Mutations in a minibinder against a Mycobacteriaceae trypsin

Target, trypsin from Mycobacteriaceae: MTGTNNDWLSFDDFVPGIAIATDNISDSTHTLECTLAFLGRDSSGAAIAFTAGHCDQDGYTDRPYFTRKADPDNSIDLGDFTTFQTADQRNKVVKTDKDDWSDFAMITVDTALAATAEDNSRVAGVYRVTKVLDHHYLLNTNVTLCKFGFVSGETCGKVERVTESRIEADLFSLPGDSGAPAYVKLGNNEVAAVGILRGSPEGDDGYTEFTLLAPVLETTKATVFCGSSSCPAP

Starting binder: MSKKEVKLSKEDIEFLKEYGMEEYAKKPLTARQWIEILQGSKREELNLTAEELRKVLKHLIKVFEENGVDF

In silico complex, binder last:
């Protein structure tokens, strides 16, 4: 299934799963398009959004923006990409994991939008996040992984591989889905947050790789929203 | 998303006709508008299987890249 019928691809406001973009610095008619993963707080308590690290590229602005359904001709700046370390901080989150090619970025949400981030933490405006799962759980429990990307919508599939830093699943994704939230459905429109969409191997868009969220949160000391509060550590 | 209207080649229009989507090629649309047609409220009206929808999305992603939209 490539996705669901979806007034939520054109959301009233930013939510996990919405398209975000940056402009090419040399030509603002050219854009880099990605998907917003999860909303949460950094270690200082400031509202943040996660996306894929390769969505924060040299040559594009550091101010990702989104568009509201009711006002499609006017983009709204979401905030600023953060820089916690050198340009290589996207590489390894779990130093002992040889398969770690973690691919995440954090956006500090503009102060004017911070209260909205707390209220809009549901994936695709629908799924309430209630917890974060780590690799120990995922190795020991047979789960179906879902993601919501702005290009291909919601797709779900069998988990094929789990490492300390990564999860891989038989689910369809396309370019532009980079940064999409990955989650496990718990029923009653509740989900567990799992990861951030990284991409697919060349020529295999039915097999998708994700950065695991839990070690990203541990390393950055960030949290994601679980309703109006922060998700507990897994 | 880029506000730039996507330019379709003759081959792109022939591709869309094969999927019953030629009516959308009659006016200039942005990449966001194309994705909203394929994934929004009009999706069920297109009468595309999931496999067909994926093929159309893959084709249009390349067209969007030619029109200044990177992924």
């Amino acid at each position: 299934m490539t996705g669901t019928n979806n007034d939520w691809l054109s959301f009233d406001d930013f939510v996990p799963g919405i398209a975000i973009a940056t402009d090419n610095i040399s030509d603002s008619t050219h854009t880099l398009e990605c998907t917003l993963a999860f909303l949460g707080r950094d270690s200082s308590g400031a509202a943040i959004a996660f996306t894929a690290g390769h969505c924060d590229q040299d040559g594009y602005t550091d101010r990702p923006y989104f568009t509201r359904k009711a006002d499609p001709d006017n983009s709204i700046d979401l905030g600023d990409f953060t820089t916690f370390q050198t340009a290589d901080q996207r590489n390894k989150v779990v130093k002992t994991d040889k398969d770690d090619w973690s691919d995440f970025a954090m956006i500090t949400v503009d102060t004017a939008l911070a209260a909205t981030a707390e209220d809009n933490s549901r994936v695709a405006g629908v799924y309430r996040v209630t917890k974060v799962l780590d690799h120990h759980y995922l190795l020991n429990t047979n789960v179906t992984l879902c993601k919501f990307g702005f290009v291909s919508g919601e797709t779900c599939g069998k988990v094929e591989r789990v490492t300390e830093s990564r999860i891989e699943a038989d689910l369809f994704s396309l370019p532009g889905d980079s940064g999409a939230p990955a989650y496990v459905k718990l029923g009653n429109n509740e989900v567990a947050a799992v990861g951030i969409l990284r991409g697919s191997p060349e020529g295999d868009d039915g097999y998708t790789e994700f950065t695991l969220l839990a070690p990203v949160l541990e390393t950055t000391k960030a949290t994601v929203f679980c309703g109006s509060s922060s998700c507990p550590a897994p | 998303m880029s506000k730039k209207e996507v330019k379709l080649s003759k081959e792109d229009i022939e591709f869309l006709k094969e999927y019953g989507m030629e009516e959308y090629a009659k006016k200039p649309l942005t990449a966001r508008q194309w994705i909203e047609i394929l994934q929004g409220s009009k999706r069920e009206e297109l009468n595309l299987t999931a496999e067909e929808l994926r093929k159309v999305l893959k084709h249009l992603i390349k067209v969007f890249e030619e029109n200044g939209v990177d992924f």

All structures and outcomes here were computed, and none was measured experimentally.

Variant 1. Q39H/I61A changed two helical positions of the starting binder, the first parent. Q39 in helix 3 had packed against target L9, V151 and S152 and hydrogen-bonded to the V151 backbone; I61 in helix 4 had rested on target V151 and P175. The modelled interface was plausibly less stable. H39 kept the hydrogen bond, but A61 made no steady contact, so lost hydrophobic packing may have contributed.

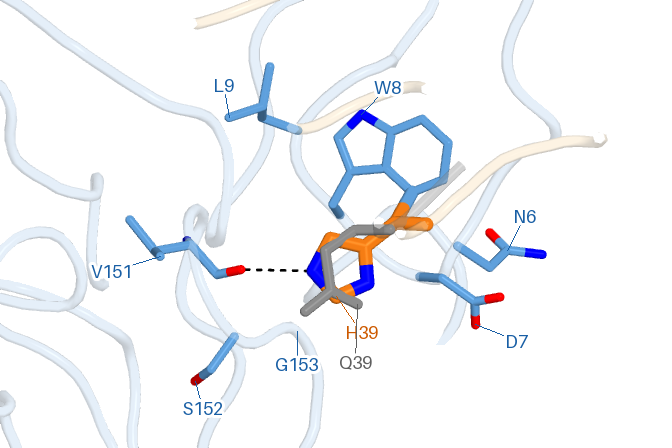
Q39H with target W8, L9, V151 and S152, showing the old side chain in gray, the new in orange and the target's residues in blue. Dashes in these pictures mark polar contacts in a single prediction; the discussion ignores those that don't recur across predictions.

Variant 2. G68D/F71G altered the binder's C-terminal loop, where G68 had paired its backbone with target T31 and F71 had lain against target E33, P175 and G176. Against the parent, this was predicted to be a poorer binder. D68 hydrogen-bonded to target H30 instead, G71 only grazed target L32, and the pose shifted, rearranging the binder's N-terminal contacts. Either mutation could have unseated the loop.

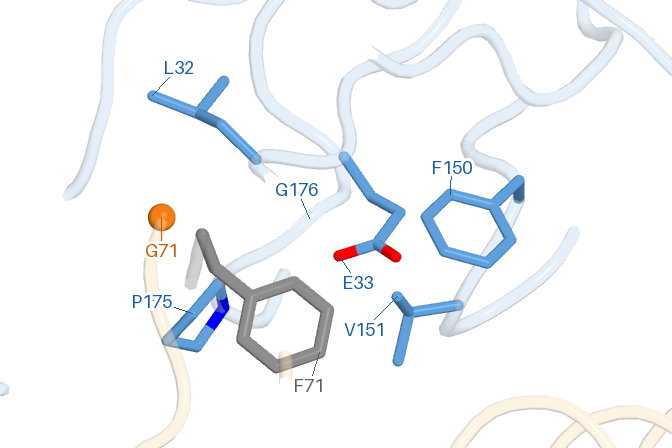
F71G with target L32, E33, P175 and G176.

Variant 3. E36Q/L57Y/D70E spanned three segments. E36 in helix 3 had hydrogen-bonded to target S10, and L57 in helix 4 had touched target L174. Loop residue D70 had paired backbones with target T31 and E33, contacted L32 and hydrogen-bonded to Y60. The model said the mutations greatly weakened the interface. Q36 met target L9 and Y57 bonded to the target V151 backbone, while E70 kept the pairing but lost target Y60. Glutamate may be too long for that bond.

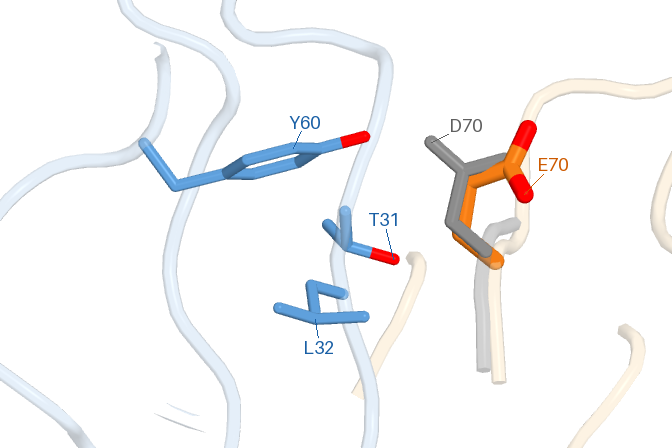
D70E with target T31, L32 and Y60.

Variant 4. Q39A/I61K/F71E replaced three binder residues that together had covered target L9, E33, V151, S152, P175 and G176. The computed interface was plausibly far less stable. The binder could not be placed reliably, leaving its new contacts unknown. Removing this much packing while putting charges beside nonpolar surface was a likely cause.

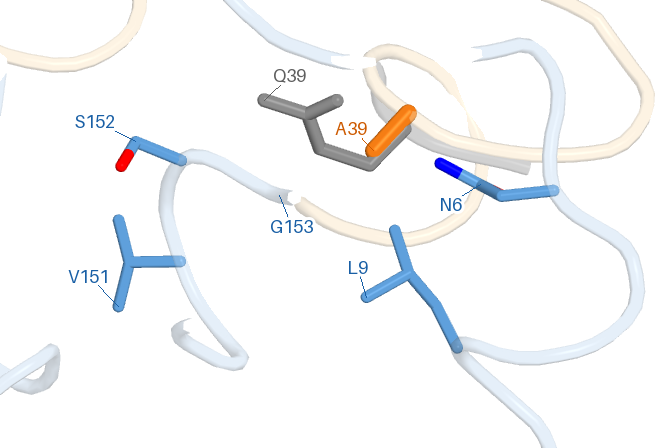
Q39A with target L9, V151 and S152, the variant overlaid on the parent's pose.

Variant 5. R54K/F71E changed R54 in helix 4, which had leaned on target F172, and the terminal ring beside target E33, P175 and G176. Binding was predicted to be much poorer than the parent's. K54 kept target F172 and reached the target's M1, whereas E71 lost contact with target E33. Repulsion between those two carboxylates was a reasonable suspect, although F71E was not tried alone.

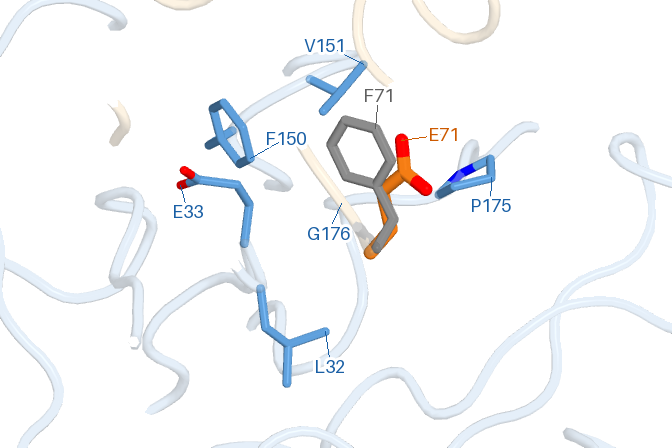
F71E with target E33, F150, P175 and G176.

Variant 6. I35F/Q39N/R54F changed helices 3 and 4. I35 had packed against target F150 and V151, Q39 against target L9, V151 and S152, and R54 against target F172. The model said the set strengthened the interface, and it became the parent. F35 added target L9, and F54 touched target M1 and F172. N39 hydrogen-bonded to the backbones of target F150 and V151, and both packed and paired backbones with target W8. The shorter amide probably fitted this exposed backbone better and the rings may have buried more surface, but their shares could not be separated.

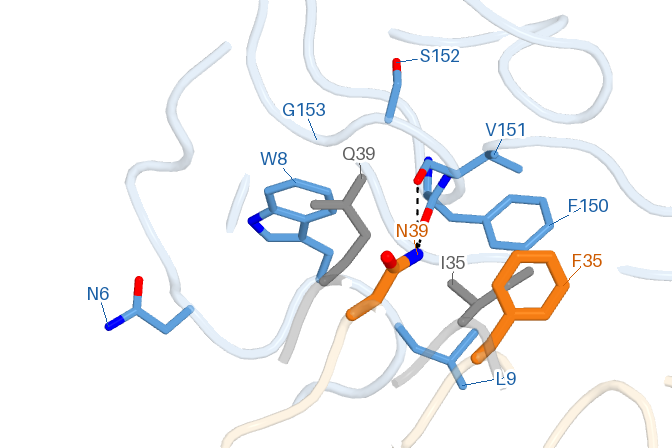
Q39N and I35F with target W8, L9, F150 and V151.

Variant 7. M1K/K3H altered the binder's N-terminal loop. Its M1 had lain on target E33 and F150, with a backbone hydrogen bond to Y65, and K3 had bonded to the target D73 backbone. The modelled interface was plausibly less stable than the new parent's. K1 moved to a salt bridge with target D77, and H3 only brushed target S75. The ion pair apparently did not repay the lost methionine packing and lysine hydrogen bond.

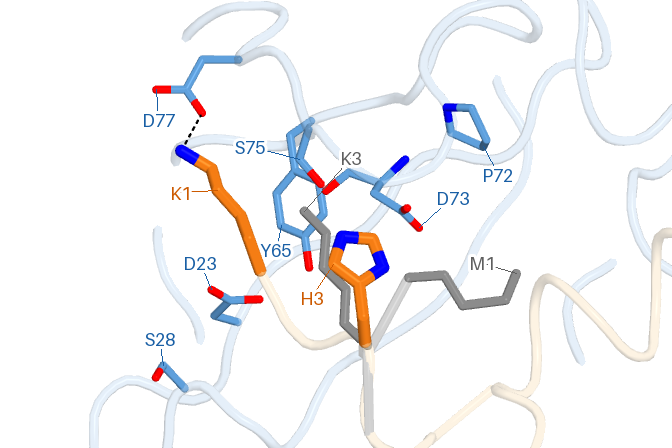
M1K and K3H with target Y65, D73, S75 and D77, the parent overlaid on the new pose.

Variant 8. R32E/N39S/D70V replaced R32 in helix 3, which had hydrogen-bonded to target T67 and touched P72, along with N39, bonded to target W8, F150 and V151, and D70, bonded to target T31, E33 and Y60. The result was predicted to bind far more poorly than the parent. E32 made only glancing contacts, S39 retained just its packing with target W8, and V70 lost target Y60. Hydrogen bonds disappeared at each site, which probably explained the drop.

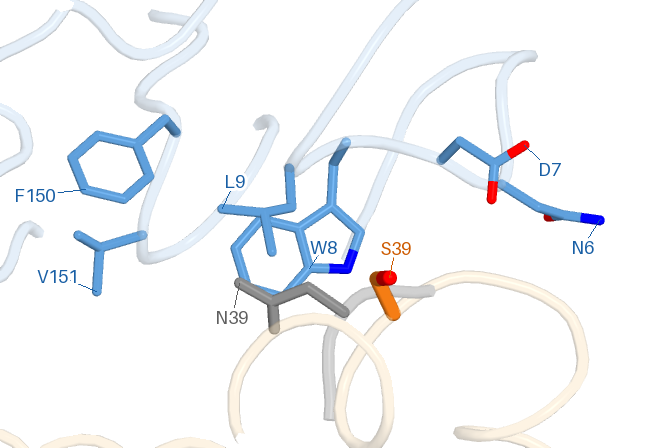
N39S with target W8, F150 and V151.

Variant 9. N39S/I61R changed the same asparagine, bonded to target W8, F150 and V151, and the isoleucine over target V151 and P175. According to the model, this weakened the interface severely. S39 again lacked the hydrogen bonds, and R61 held only target P175. Serine was probably too short to reach the target backbone, and arginine ill suited to a nonpolar patch.

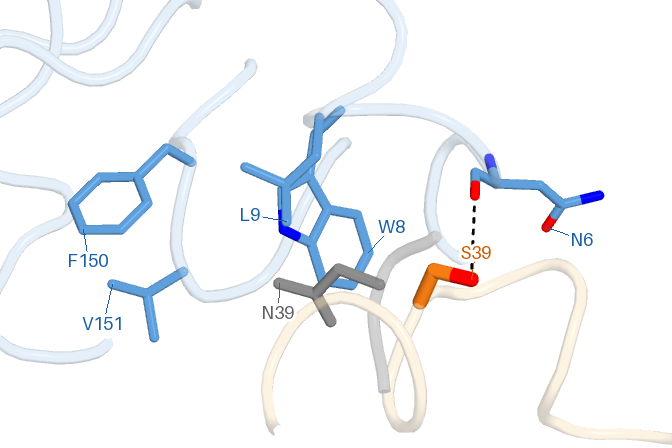
N39S with target N6, W8, L9, F150 and V151.

Variant 10. K4S/V69R changed both terminal loops. K4 had contacted target T29 and hydrogen-bonded to H30, and V69 had sat against target E33. The computed interface was plausibly much less stable. R69 formed a salt bridge with target E33, but S4 scarcely reached target T29 and binder S2 lost its backbone bond to target T31. Loosening of the N-terminal loop may have outweighed the charge pairing.

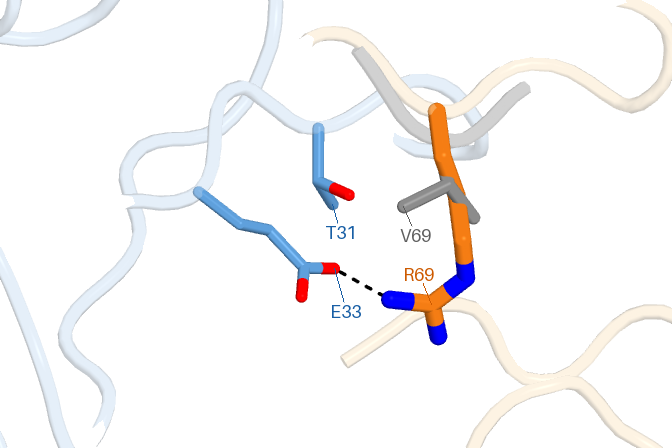
V69R with target T31 and E33.

Variant 11. M1R/V69Q replaced two nonpolar binder residues that had both touched target E33, the methionine also reaching F150. Against the parent, a far poorer binder was predicted. R1 turned to target D23, S75 and D77, forming a salt bridge with the last, and Q69 hydrogen-bonded to target T31. Binder S2 lost its bonds to target T29 and T31, suggesting that a basic first residue draws the loop out of place.

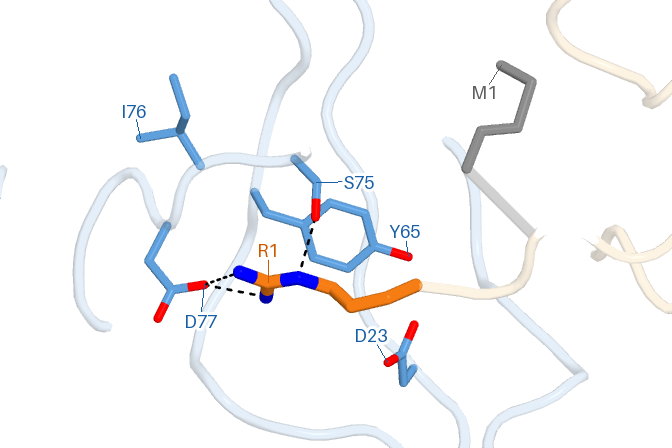
M1R with target D23, Y65, S75 and D77, the parent overlaid on the new pose.

Variant 12. K3L/E65F replaced the lysine bonded to the target D73 backbone and a helix 4 glutamate with no lasting target contact. The model said the pair weakened the interface. Neither L3 nor F65 engaged the target steadily. Leucine's side chain cannot donate a hydrogen bond, so losing target D73 was the simplest explanation.

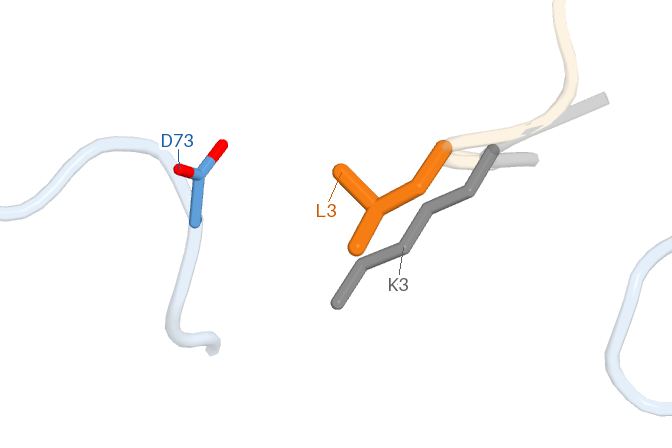
K3L with target D73.

Variant 13. E36K/G40P/F54L changed E36, which in this parent only skimmed target L9 and P72; loop residue G40, lightly touching target N6 and D7; and F54, on target M1 and F172. The modelled interface was plausibly less stable. K36 packed against target L9, P40 against target S152, and L54 against target F172 and L174. However, binder N39 lost its bond to target V151, and binder I61 its packing there. The rigid proline or the smaller residue 54 may have disturbed that fit.

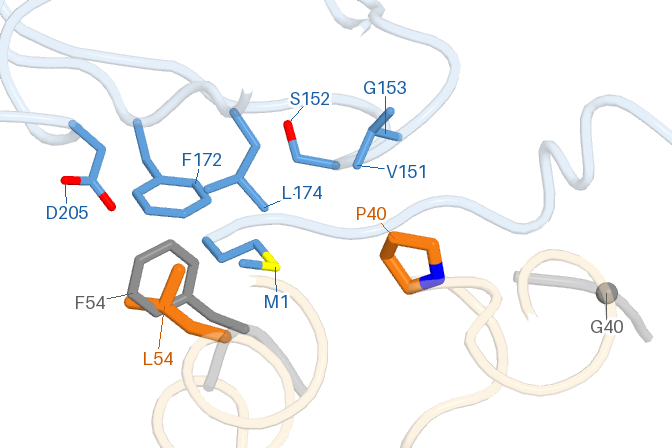
F54L and G40P with target M1, V151, S152, F172 and L174.

Variant 14. S2A/K3S/V69E altered S2, which had hydrogen-bonded to target T29 and T31; K3, bonded to target D73; and V69, against target E33. Predicted binding fell far below the parent's. A2 and S3 kept none of those bonds, and E69, though bonded to target T31, placed its negative charge near target E33. Lost anchoring and repulsion probably both contributed.

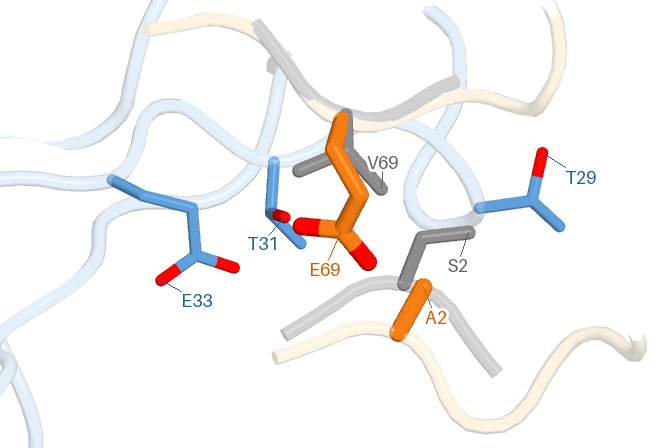
S2A and V69E with target T29, T31 and E33.

Variant 15. A50K/L57Q changed helix 4, where A50 had made no steady contact and L57 had rested on target L174. The model said the pair strengthened the interface, and it was carried forward as the parent. Q57 hydrogen-bonded to the target V151 backbone, K50 just grazed target E154, and binder S41 and R43 gained bonds to target N6. A slim polar side chain may suit position 57, perhaps helped by weak charge attraction from K50. Y57 had also bonded to that backbone in variant 3, so such a bond alone guaranteed nothing.

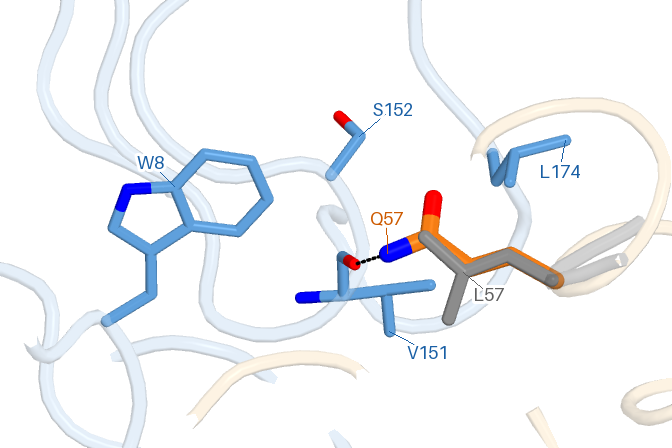
L57Q with target W8, V151, S152 and L174.

Variant 16. F35Y/F71S changed the ring over target L9, F150 and V151 and the terminal ring over target E33, P175 and G176. The computed interface was plausibly as stable as before, and the parent was kept. Y35 preserved the same contacts, while S71 touched only target P175. The terminal ring therefore seemed dispensable, unless Y35 offset its loss. Variants 2, 4 and 5 may instead have suffered from glycine's flexibility, glutamate's charge or their other mutations.

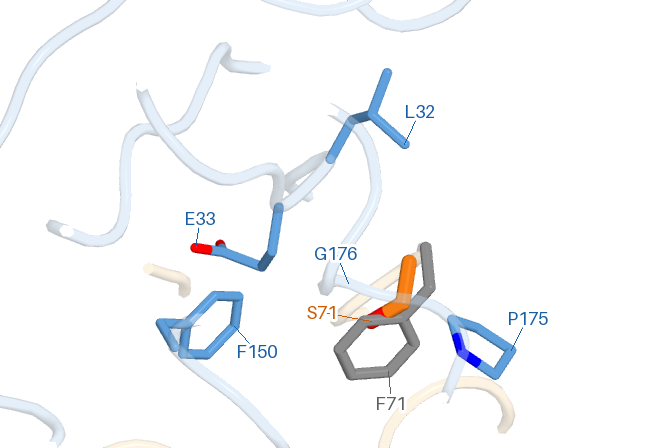
F71S with target E33, P175 and G176.

Variant 17. M1R/Q57Y/D70I replaced the methionine on target E33 and F150, the glutamine bonded to target V151 and the aspartate bonded to target Y60. This was predicted to leave a much poorer binder than the parent. R1 again went to target D77, while Y57 and I70 packed against target V151 and Y60, respectively, without hydrogen-bonding to them. Binder F35 and N39 also lost contacts with target V151, possibly through crowding by the tyrosine.

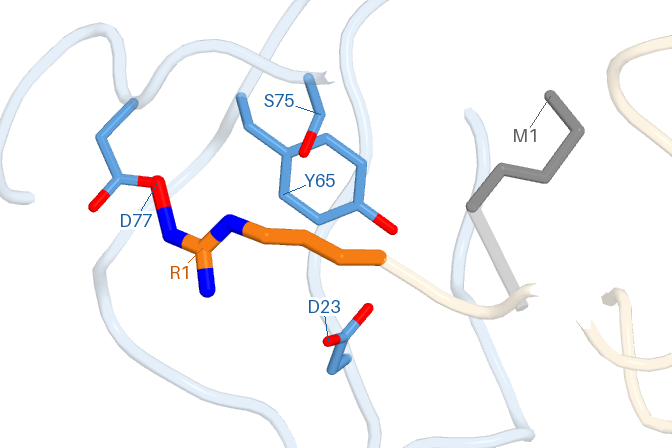
M1R with target D23, Y65, S75 and D77, the parent superimposed on the variant's pose.

The best design was variant 15, carrying I35F/Q39N/A50K/R54F/L57Q. Its interface was modelled with confidence, and it was predicted to bind far better than the starting binder.

Final binder: MSKKEVKLSKEDIEFLKEYGMEEYAKKPLTARQWFEILNGSKREELNLTKEELFKVQKHLIKVFEENGVDF

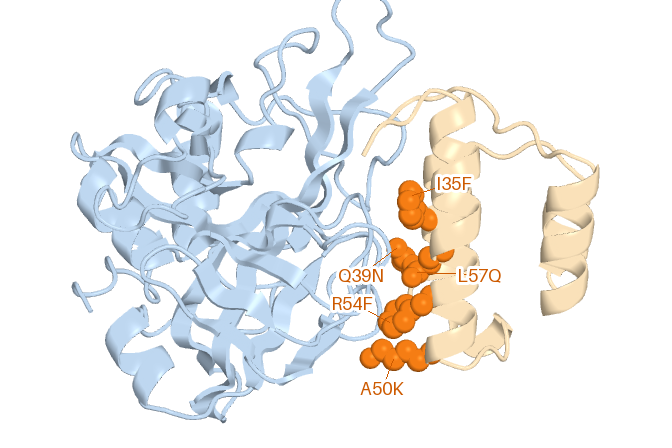
The final complex, with the target pale blue, the binder pale orange and the side chains that differ from the start as orange spheres.

The predictions favored a binder that covers the target's nonpolar surface around V151 while hydrogen-bonding to the backbone there. Because mutations always came in groups, the preferences at single positions remain inferences. In helix 3, they were phenylalanine or tyrosine at 35, over target L9, F150 and V151, and asparagine at 39, linking target W8, F150 and V151. In helix 4, they were phenylalanine at 54, which finally lay on target S152, T155 and F172; glutamine at 57, accompanied by lysine at 50; and isoleucine at 61, over target V151, L174 and P175. Binder K58 formed a salt bridge with target D205 but was never varied.

In the terminal loops, the predictions favored keeping binder M1 and V69 as nonpolar cover for target E33, binder S2, K3 and K4 against target T29, T31 and D73, and the backbone pairing of binder G68 and D70. Of the residues tried at 70, only aspartate hydrogen-bonded to target Y60, whereas position 71 appeared to tolerate serine. Disfavored designs carried a basic residue at 1, serine at 39, tyrosine at 57, a small or charged residue at 61, a long polar residue at 69 or glutamate at 71. New salt bridges did not rescue predicted binding when existing packing and hydrogen bonds were lost along the way.